A phenylalanine on a strand near the C-terminus of the bacterial sulfur carrier protein ThiS sits in the middle of the site this antibody Fv covers. Around it lie leucines, a few charged side chains and a tail ending in two glycines. All structures and outcomes here are computed, not measured: each effect on binding is inferred from a predicted complex and an assessment of its interface.

ThiS sequence: MRIELNDEAMQCVEGVSAAQLLAQLKLDRPGTALAVNQTILPRSQWPDYTLQEGDSLLLFQVIAGG

Starting design: VH: EVQLVQSGAEVKKPGESLKISCKGSGYRFSMHRPGWVRQMPGKGLEWMGDIFALIDESYYSEKFKVQVTISADKSISTAYLQWSSLKASDTAMYYCARHLSALIFAFDYWGQGTLVTVSS VL: DIVMTQTPLSLSVTPGQPASISCRSSQSLVDDFGDILLHWYLQKPGQSPQLLIYEGSNRFEGVPDRFSGSGSGTDFTLKISRVEAEDVGVYYCMQTIQLPRTFGQGTKVEIK

Structure prediction before any mutation:
């Protein structure tokens, strides 16, 4: 399954959740937030969102420099 | 090719308003955070603030927080820096720049600069 | 605010010789994950600043390998192994560990 994370294409296992992917990549740090296809996905929903083919993920810090 | 193109030089009088622009191309504007940096004549660089258009949030240096407004229009990939009432001390070169990524806040690409001259 | 202090403020270098620029911060620039939130820029005469090194030691794309960044904690160094004429300008360090983002005062590098 192909997705984008911060403009970089990657392959991931079908059925993986947003939470699982970010934990595997060690990118689930406190103070970060996620947008999926330009829509904010609240952190509480990361475990329940199953990634789809072609999903565009943007991981960002909520408070820059902070 | 990533480019940031700023609006042209301005000559203004104290008390006038001004809005300068920074148009990005060659990248997904919403994936990056444009910021503004001031350089007073003969001086170093000063960070003014950033905007993240995706969530419509701006972050300011306290020095500039009440003096300028930073905004963006995602539909035309453009960031703005705006004064409601210019002062002679606002005479400077103003650069826009974008952060390398949503997680790395180094400024990787810079606009050409907008020279603002404010004099009586 | 984190104060960034650069030394020297001015440097005159014979072409082909090494140059070293120091940046010292008033607080640690290493975050809880070990990332170094210190970046280096060059502003050539009459030009916009350009990124050289991000996060302590990573060369930005297109930057020659004669540029290297090192250091941790509060003490950082930018080195140019062999200075070329195109390297003339003012070098700035910048921290992004906390708001406001702050620059050093700059180091002017000239060819003698």
């Amino acid at each position: 399954m192909r997705i984008e994370l911060n403009d970089e294409a990657m392959q991931c296992v079908e059925g993986v959740s947003a939470a699982q992917l970010l934990a595997q990549l060690k990118l689930d740090r406190p103070g970060t937030a996620l947008a999926v296809n330009q829509t904010i996905l609240p952190r509480s929903q990361w475990p329940d969102y199953t990634l789809q083919e072609g999903d565009s993920l943007l991981l960002f810090q909520v408070i820059a420099g902070g | 090719e990533v480019q940031l193109v700023q609006s042209g030089a301005e000559v203004k009088k104290p008390g006038e308003s001004l809005k300068i622009s920074c148009k990005g191309s060659g990248y997904r504007f919403s994936m990056h955070r444009p910021g503004w940096v001031r350089q007073m004549p003969g001086k170093g660089l000063e960070w003014m603030g950033d905007i993240f258009a995706l969530i419509d949030e701006s972050y300011y240096s306290e020095k500039f927080k009440v003096q300028v407004t930073i905004s963006a229009d995602k539909s035309i990939s453009t960031a703005y820096l705006q004064w409601s009432s210019l002062k002679a001390s606002d005479t400077a070169m103003y650069y826009c720049a974008r952060h390398l990524s949503a997680l790395i806040f180094a400024f990787d690409y810079w606009g050409q600069g907008t020279l603002v001259t404010v004099s009586s | 605010d984190i104060v960034m202090t650069q030394t020297p403020l001015s440097l005159s270098v014979t072409p082909g010789q090494p140059a070293s620029i120091s940046c010292r911060s008033s607080q640690s620039l290493v975050d809880d994950f070990g990332d170094i939130l210190l970046h280096w820029y060059l502003q050539k005469p009459g030009q916009s600043p350009q990124l050289l090194i991000y996060e302590g030691s990573n060369r930005f794309e297109g930057v020659p390998d004669r540029f290297s960044g090192s250091g941790s904690g509060t003490d950082f160094t930018l080195k140019i192994s062999r200075v070329e004429a195109e390297d003339v300008g003012v070098y700035y360090c910048m921290q992004t560990i906390q708001l406001p983002r702050t620059f050093g005062q700059g180091t002017k590098v000239e060819i003698k």

Numbering is sequential along each chain. Binder residues are marked VH or VL, and unmarked residues belong to ThiS.

The first candidate is VH L103H, at a CDR-H3 leucine that rests against Leu59 and Phe60 of ThiS. The mutation is predicted to destabilize the complex. The histidine cannot be placed reliably, so its contacts are unknown, but a polar ring probably suits this hydrophobic strand poorly.

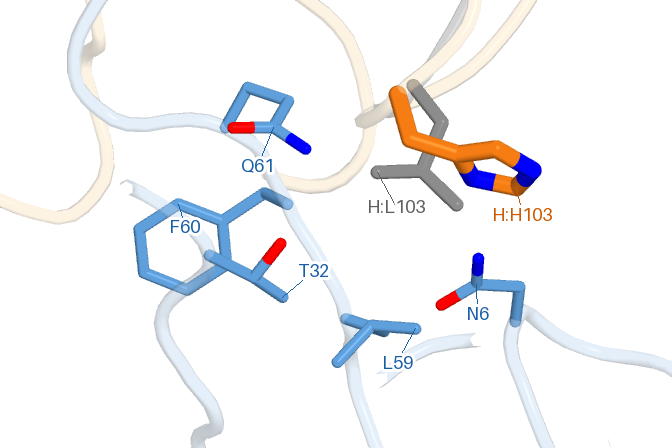
VH L103H near Leu59, Phe60 and Gln61, with the old side chain gray, the new one orange and ThiS residues blue. These views use one predicted model apiece and draw its polar contacts as dashes; a bond that most other predictions lack is treated as absent in the text.

VH M31H replaces a CDR-H1 methionine that lies against Asp7 and Leu58. Predicted affinity rises sharply, and this becomes the best design so far. Histidine keeps both contacts and adds a hydrogen bond to Asp7. The likely advantage is that its ring can cover the leucine while giving the aspartate a polar partner, which methionine cannot do.

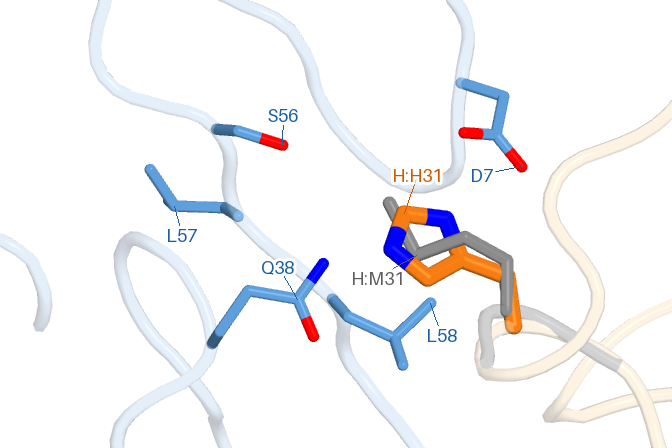
VH M31H with ThiS Asp7, Ser56 and Leu58.

On that background, VH L54F changes a CDR-H2 leucine that now touches Phe60. Predicted binding is stronger, and the mutation is carried forward with VH M31H. The phenylalanine reaches Ala35, Gln38 and Leu58 as well as Phe60. This broader coverage seems to outweigh the loss of contact between VH Ala102 and Leu58.

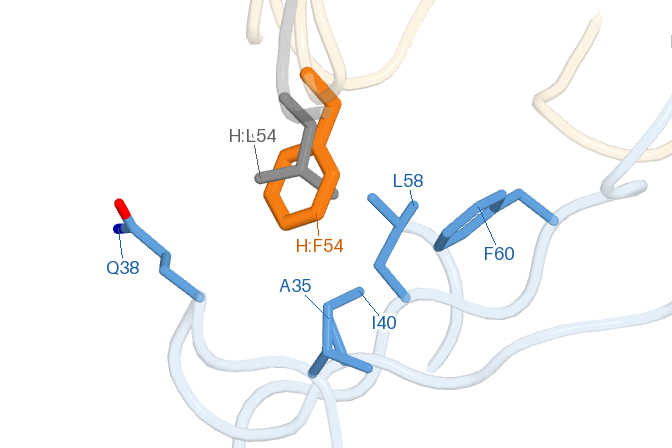
VH L54F among ThiS Ala35, Gln38, Leu58 and Phe60.

VH Arg33, in CDR-H1, forms a hydrogen bond to the backbone of Gln61. With VH R33Y, predicted affinity is about the same, so the arginine stays. Tyrosine preserves the bond and adds contact with Ile63, but VH Phe105 and VL Gln98 both lose their hold on Gly65. The gain and losses may cancel.

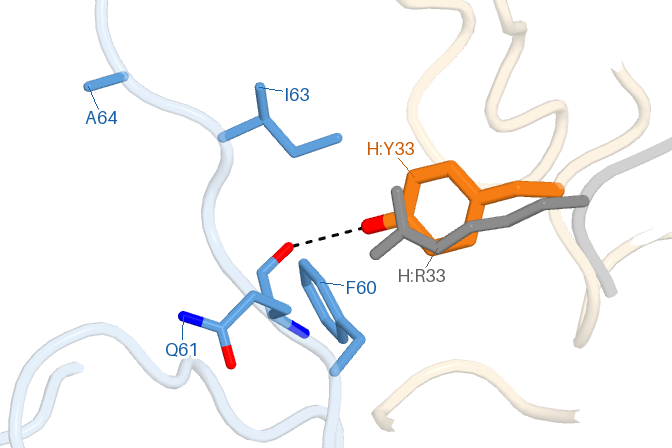
VH R33Y beside ThiS Gln61 and Ile63.

VL D35E lengthens a CDR-L1 aspartate that forms a salt bridge with Arg29. Predicted binding is essentially unchanged, and the mutation is not kept. Glutamate makes the same bridge, suggesting that the flexible arginine accommodates either length of acid.

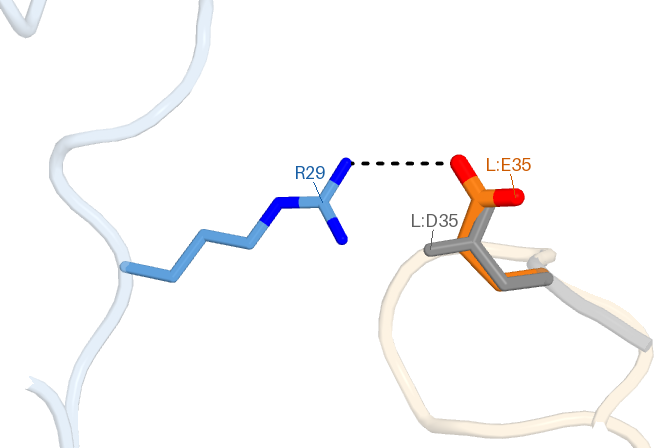
VL D35E and ThiS Arg29.

VH R28I removes a CDR-H1 arginine that pairs with Glu4 and Asp7 and hydrogen-bonds to Ser56. The candidate is expected to bind about as well as the best design so far and is set aside. Isoleucine only grazes Asp7, so the contacts alone would suggest a loss. Perhaps these salt bridges gain little over the interactions the same charges make with water.

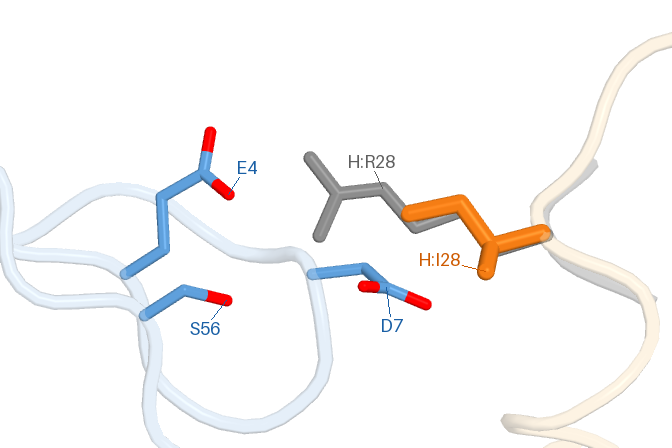
VH R28I with ThiS Glu4, Asp7 and Ser56.

VH R28K exchanges the same arginine, with its links to Glu4, Asp7 and Ser56, for another positive side chain. Predicted affinity holds level, and arginine remains. Lysine retains the salt bridges without the bond to Ser56. Taken with the isoleucine result, this suggests that charge here is tolerated but contributes little.

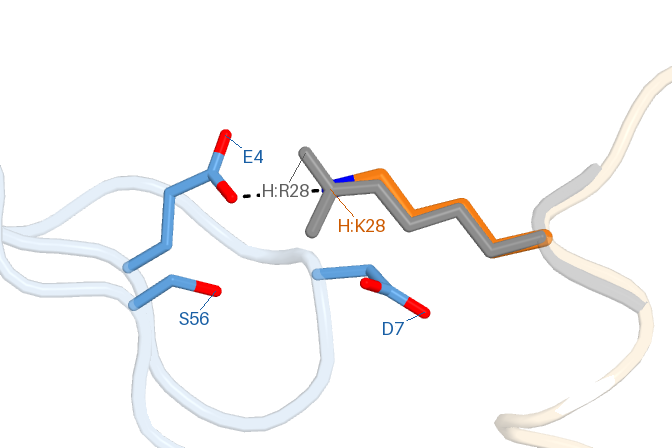
VH R28K with ThiS Glu4, Asp7 and Ser56.

VH L103W puts a large aromatic in place of the leucine lying on Leu59 and Phe60. This candidate is expected to be a weaker binder. Tryptophan keeps Leu59 and reaches Leu27 but gives up Phe60, while VH Arg28 loses its bond to Ser56. Hydrophobicity alone appears insufficient, as the bulky ring probably cannot sit where leucine does.

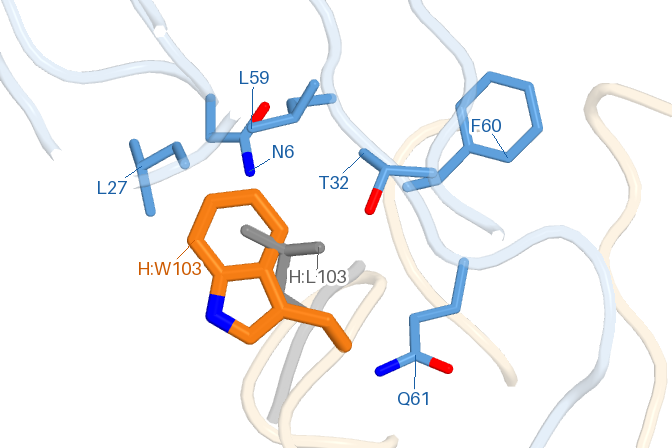
VH L103W near ThiS Leu27, Leu59 and Phe60.

In CDR-L1, VL F33Y adds a hydroxyl to a ring that leans on Arg29 and Pro30. Predicted binding hardly moves, and phenylalanine is retained. Tyrosine touches Arg29 but no longer Pro30, which suggests that the proline contact is a minor one.

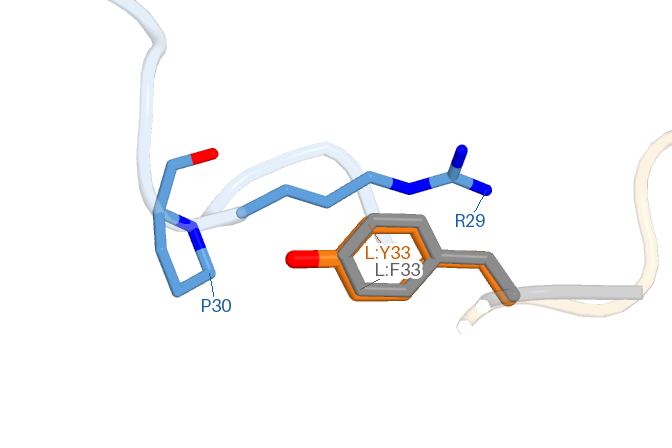
VL F33Y beside ThiS Arg29 and Pro30.

VH L103G strips away the CDR-H3 side chain that meets Leu59 and Phe60. Predicted affinity falls steeply. Glycine makes only a glancing contact with Gln61, probably leaving a gap over the strand and loosening the loop. Together with histidine and tryptophan, it points to a need for a nonpolar side chain of about leucine's size.

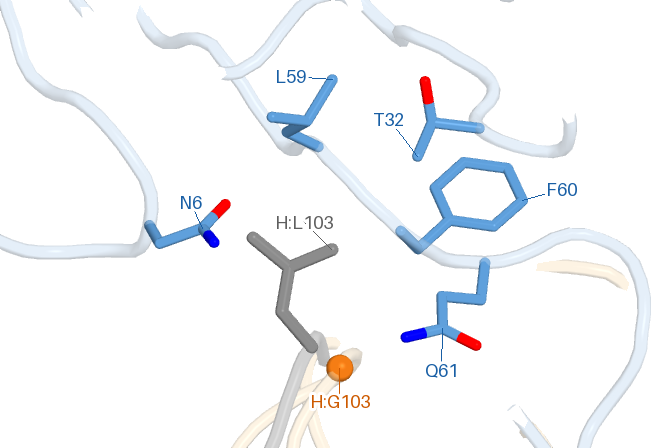
VH L103G near ThiS Leu59, Phe60 and Gln61.

VL F33W enlarges the ring that sits against Arg29 and Pro30. The complex is predicted to be about as stable as before, and the mutation is left out. Tryptophan touches the same residues, so this part of the site seems to have room for a larger aromatic without rewarding it.

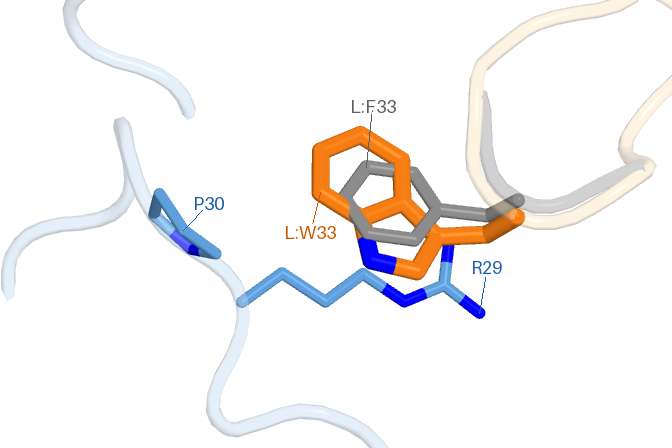
VL F33W beside ThiS Arg29 and Pro30.

VH H31A trims the histidine that hydrogen-bonds to Asp7 and lies against both Asp7 and Leu58. Predicted binding is much weaker. Alanine holds only Leu58, and the backbone bond between VL Gln98 and Gly65 also disappears. Methionine and alanine both lack the bond to Asp7 and both fare far worse than histidine, which supports a real role for that bond in the modelled complex.

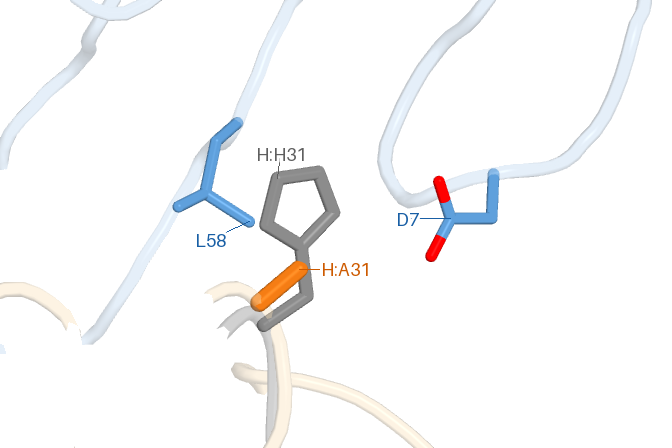
VH H31A with ThiS Asp7 and Leu58.

VH F54V substitutes a small branched side chain for the ring spanning Ala35, Gln38, Leu58 and Phe60. The mutation is predicted to destabilize the complex. Valine merely brushes Ile40 and Leu58. Elsewhere, VL Arg101 gains a hydrogen bond to the Gly65 backbone as VL Gln98 loses its own, and the links from VH Arg28 to Ser56 and VH Phe105 to Ala64 vanish. Like leucine, valine is probably too small to cover this patch.

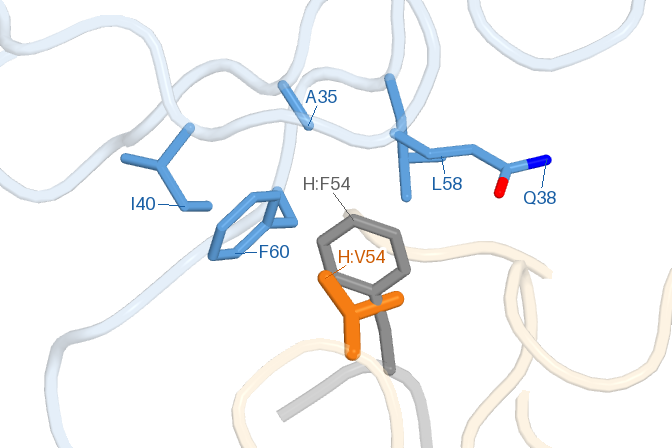
VH F54V among ThiS Ala35, Gln38, Ile40, Leu58 and Phe60.

VL Q98Y alters the CDR-L3 glutamine whose backbone hydrogen-bonds to that of Gly65. Predicted affinity stays much the same, and glutamine is kept. Tyrosine is left in only faint contact with Gly65. The bond also disappears without penalty in VH R33Y and VL D35E, so it is probably dispensable.

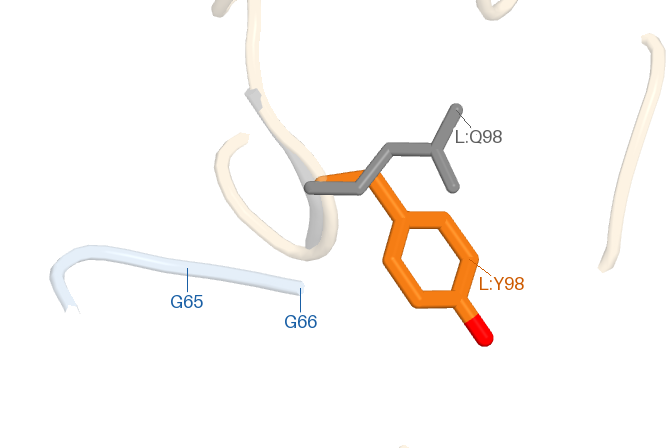
VL Q98Y near ThiS Gly65 and Gly66.

VH R33W replaces the arginine bonded to the Gln61 backbone. The candidate is expected to be neither a stronger nor a weaker binder and is not adopted. Tryptophan scarcely reaches Gln61, VH Arg28 lets go of Ser56, and VH Phe105 leaves Gly65. The contacts do not explain why these losses cost so little.

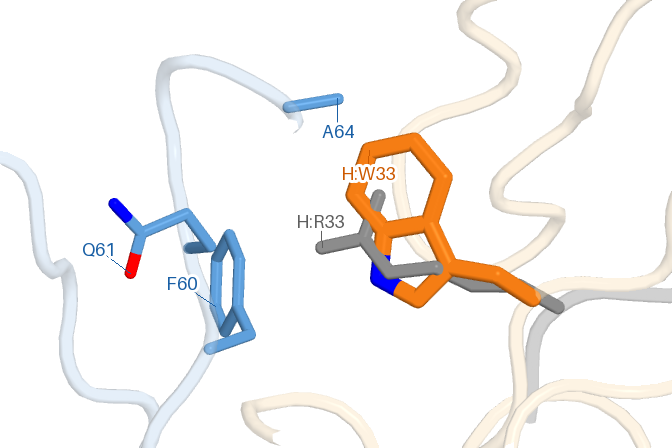
VH R33W with ThiS Phe60, Gln61 and Ala64.

VL R101Y changes a CDR-L3 arginine that only skims Ala64 and Gly65. Predicted affinity rises, and the mutation is kept. The tyrosine itself makes just slight contact with Ile63, but VH Tyr59 and VH Phe105 now both press against that isoleucine. VH Phe105 gives up Ala64 and Gly65, and VL Gln98 loses its bond to Gly65. The benefit is probably indirect, with the binder enclosing the tail's large hydrophobic side chain instead of holding its small, flexible end.

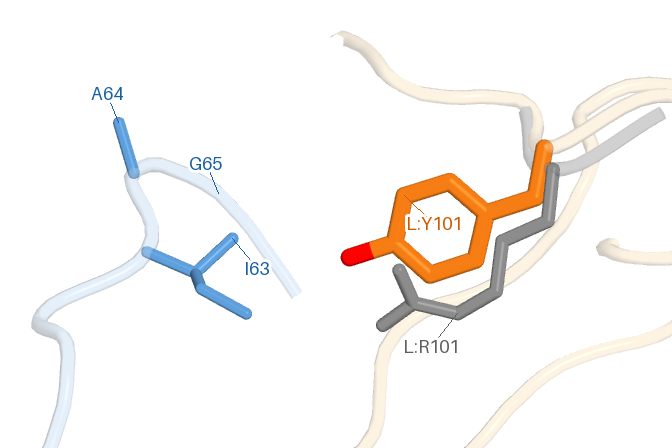
VL R101Y beside ThiS Ile63, Ala64 and Gly65.

The best design overall is VH M31H + VH L54F + VL R101Y. It is expected to be a far stronger binder than the start, although confidence in its modelled interface is only moderate.

Final design: VH: EVQLVQSGAEVKKPGESLKISCKGSGYRFSHHRPGWVRQMPGKGLEWMGDIFAFIDESYYSEKFKVQVTISADKSISTAYLQWSSLKASDTAMYYCARHLSALIFAFDYWGQGTLVTVSS VL: DIVMTQTPLSLSVTPGQPASISCRSSQSLVDDFGDILLHWYLQKPGQSPQLLIYEGSNRFEGVPDRFSGSGSGTDFTLKISRVEAEDVGVYYCMQTIQLPYTFGQGTKVEIK

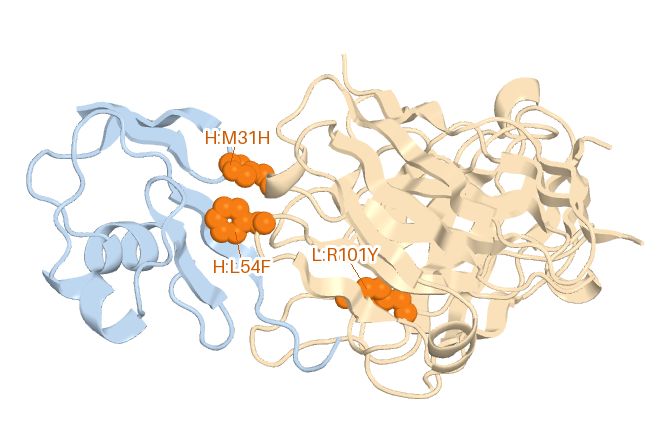
The final complex, with ThiS pale blue, the binder pale orange and the side chains that differ from the start as orange spheres.

The predictions favor a binder that closely covers the ThiS strand from Leu58 to Gln61. That means a broad aromatic at VH 54 and a leucine-sized nonpolar side chain at VH 103. Alongside them, VH Phe52, VH Ile55 and VH Ala102 also contact Phe60, and the last bonds backbone to backbone with Gln61, though these positions are untested. Beyond the strand, the predictions favor histidine at VH 31, to bond with Asp7 while covering Leu58, and tyrosine at VL 101, which accompanies aromatic packing around Ile63.

VH 28, VH 33, VL 33, VL 35 and VL 98 accept the substitutions tried with little change in predicted binding. The choices to avoid are a side chain at VH 31 that cannot hydrogen-bond to Asp7, a smaller aliphatic at VH 54, and a polar, oversized or missing side chain at VH 103.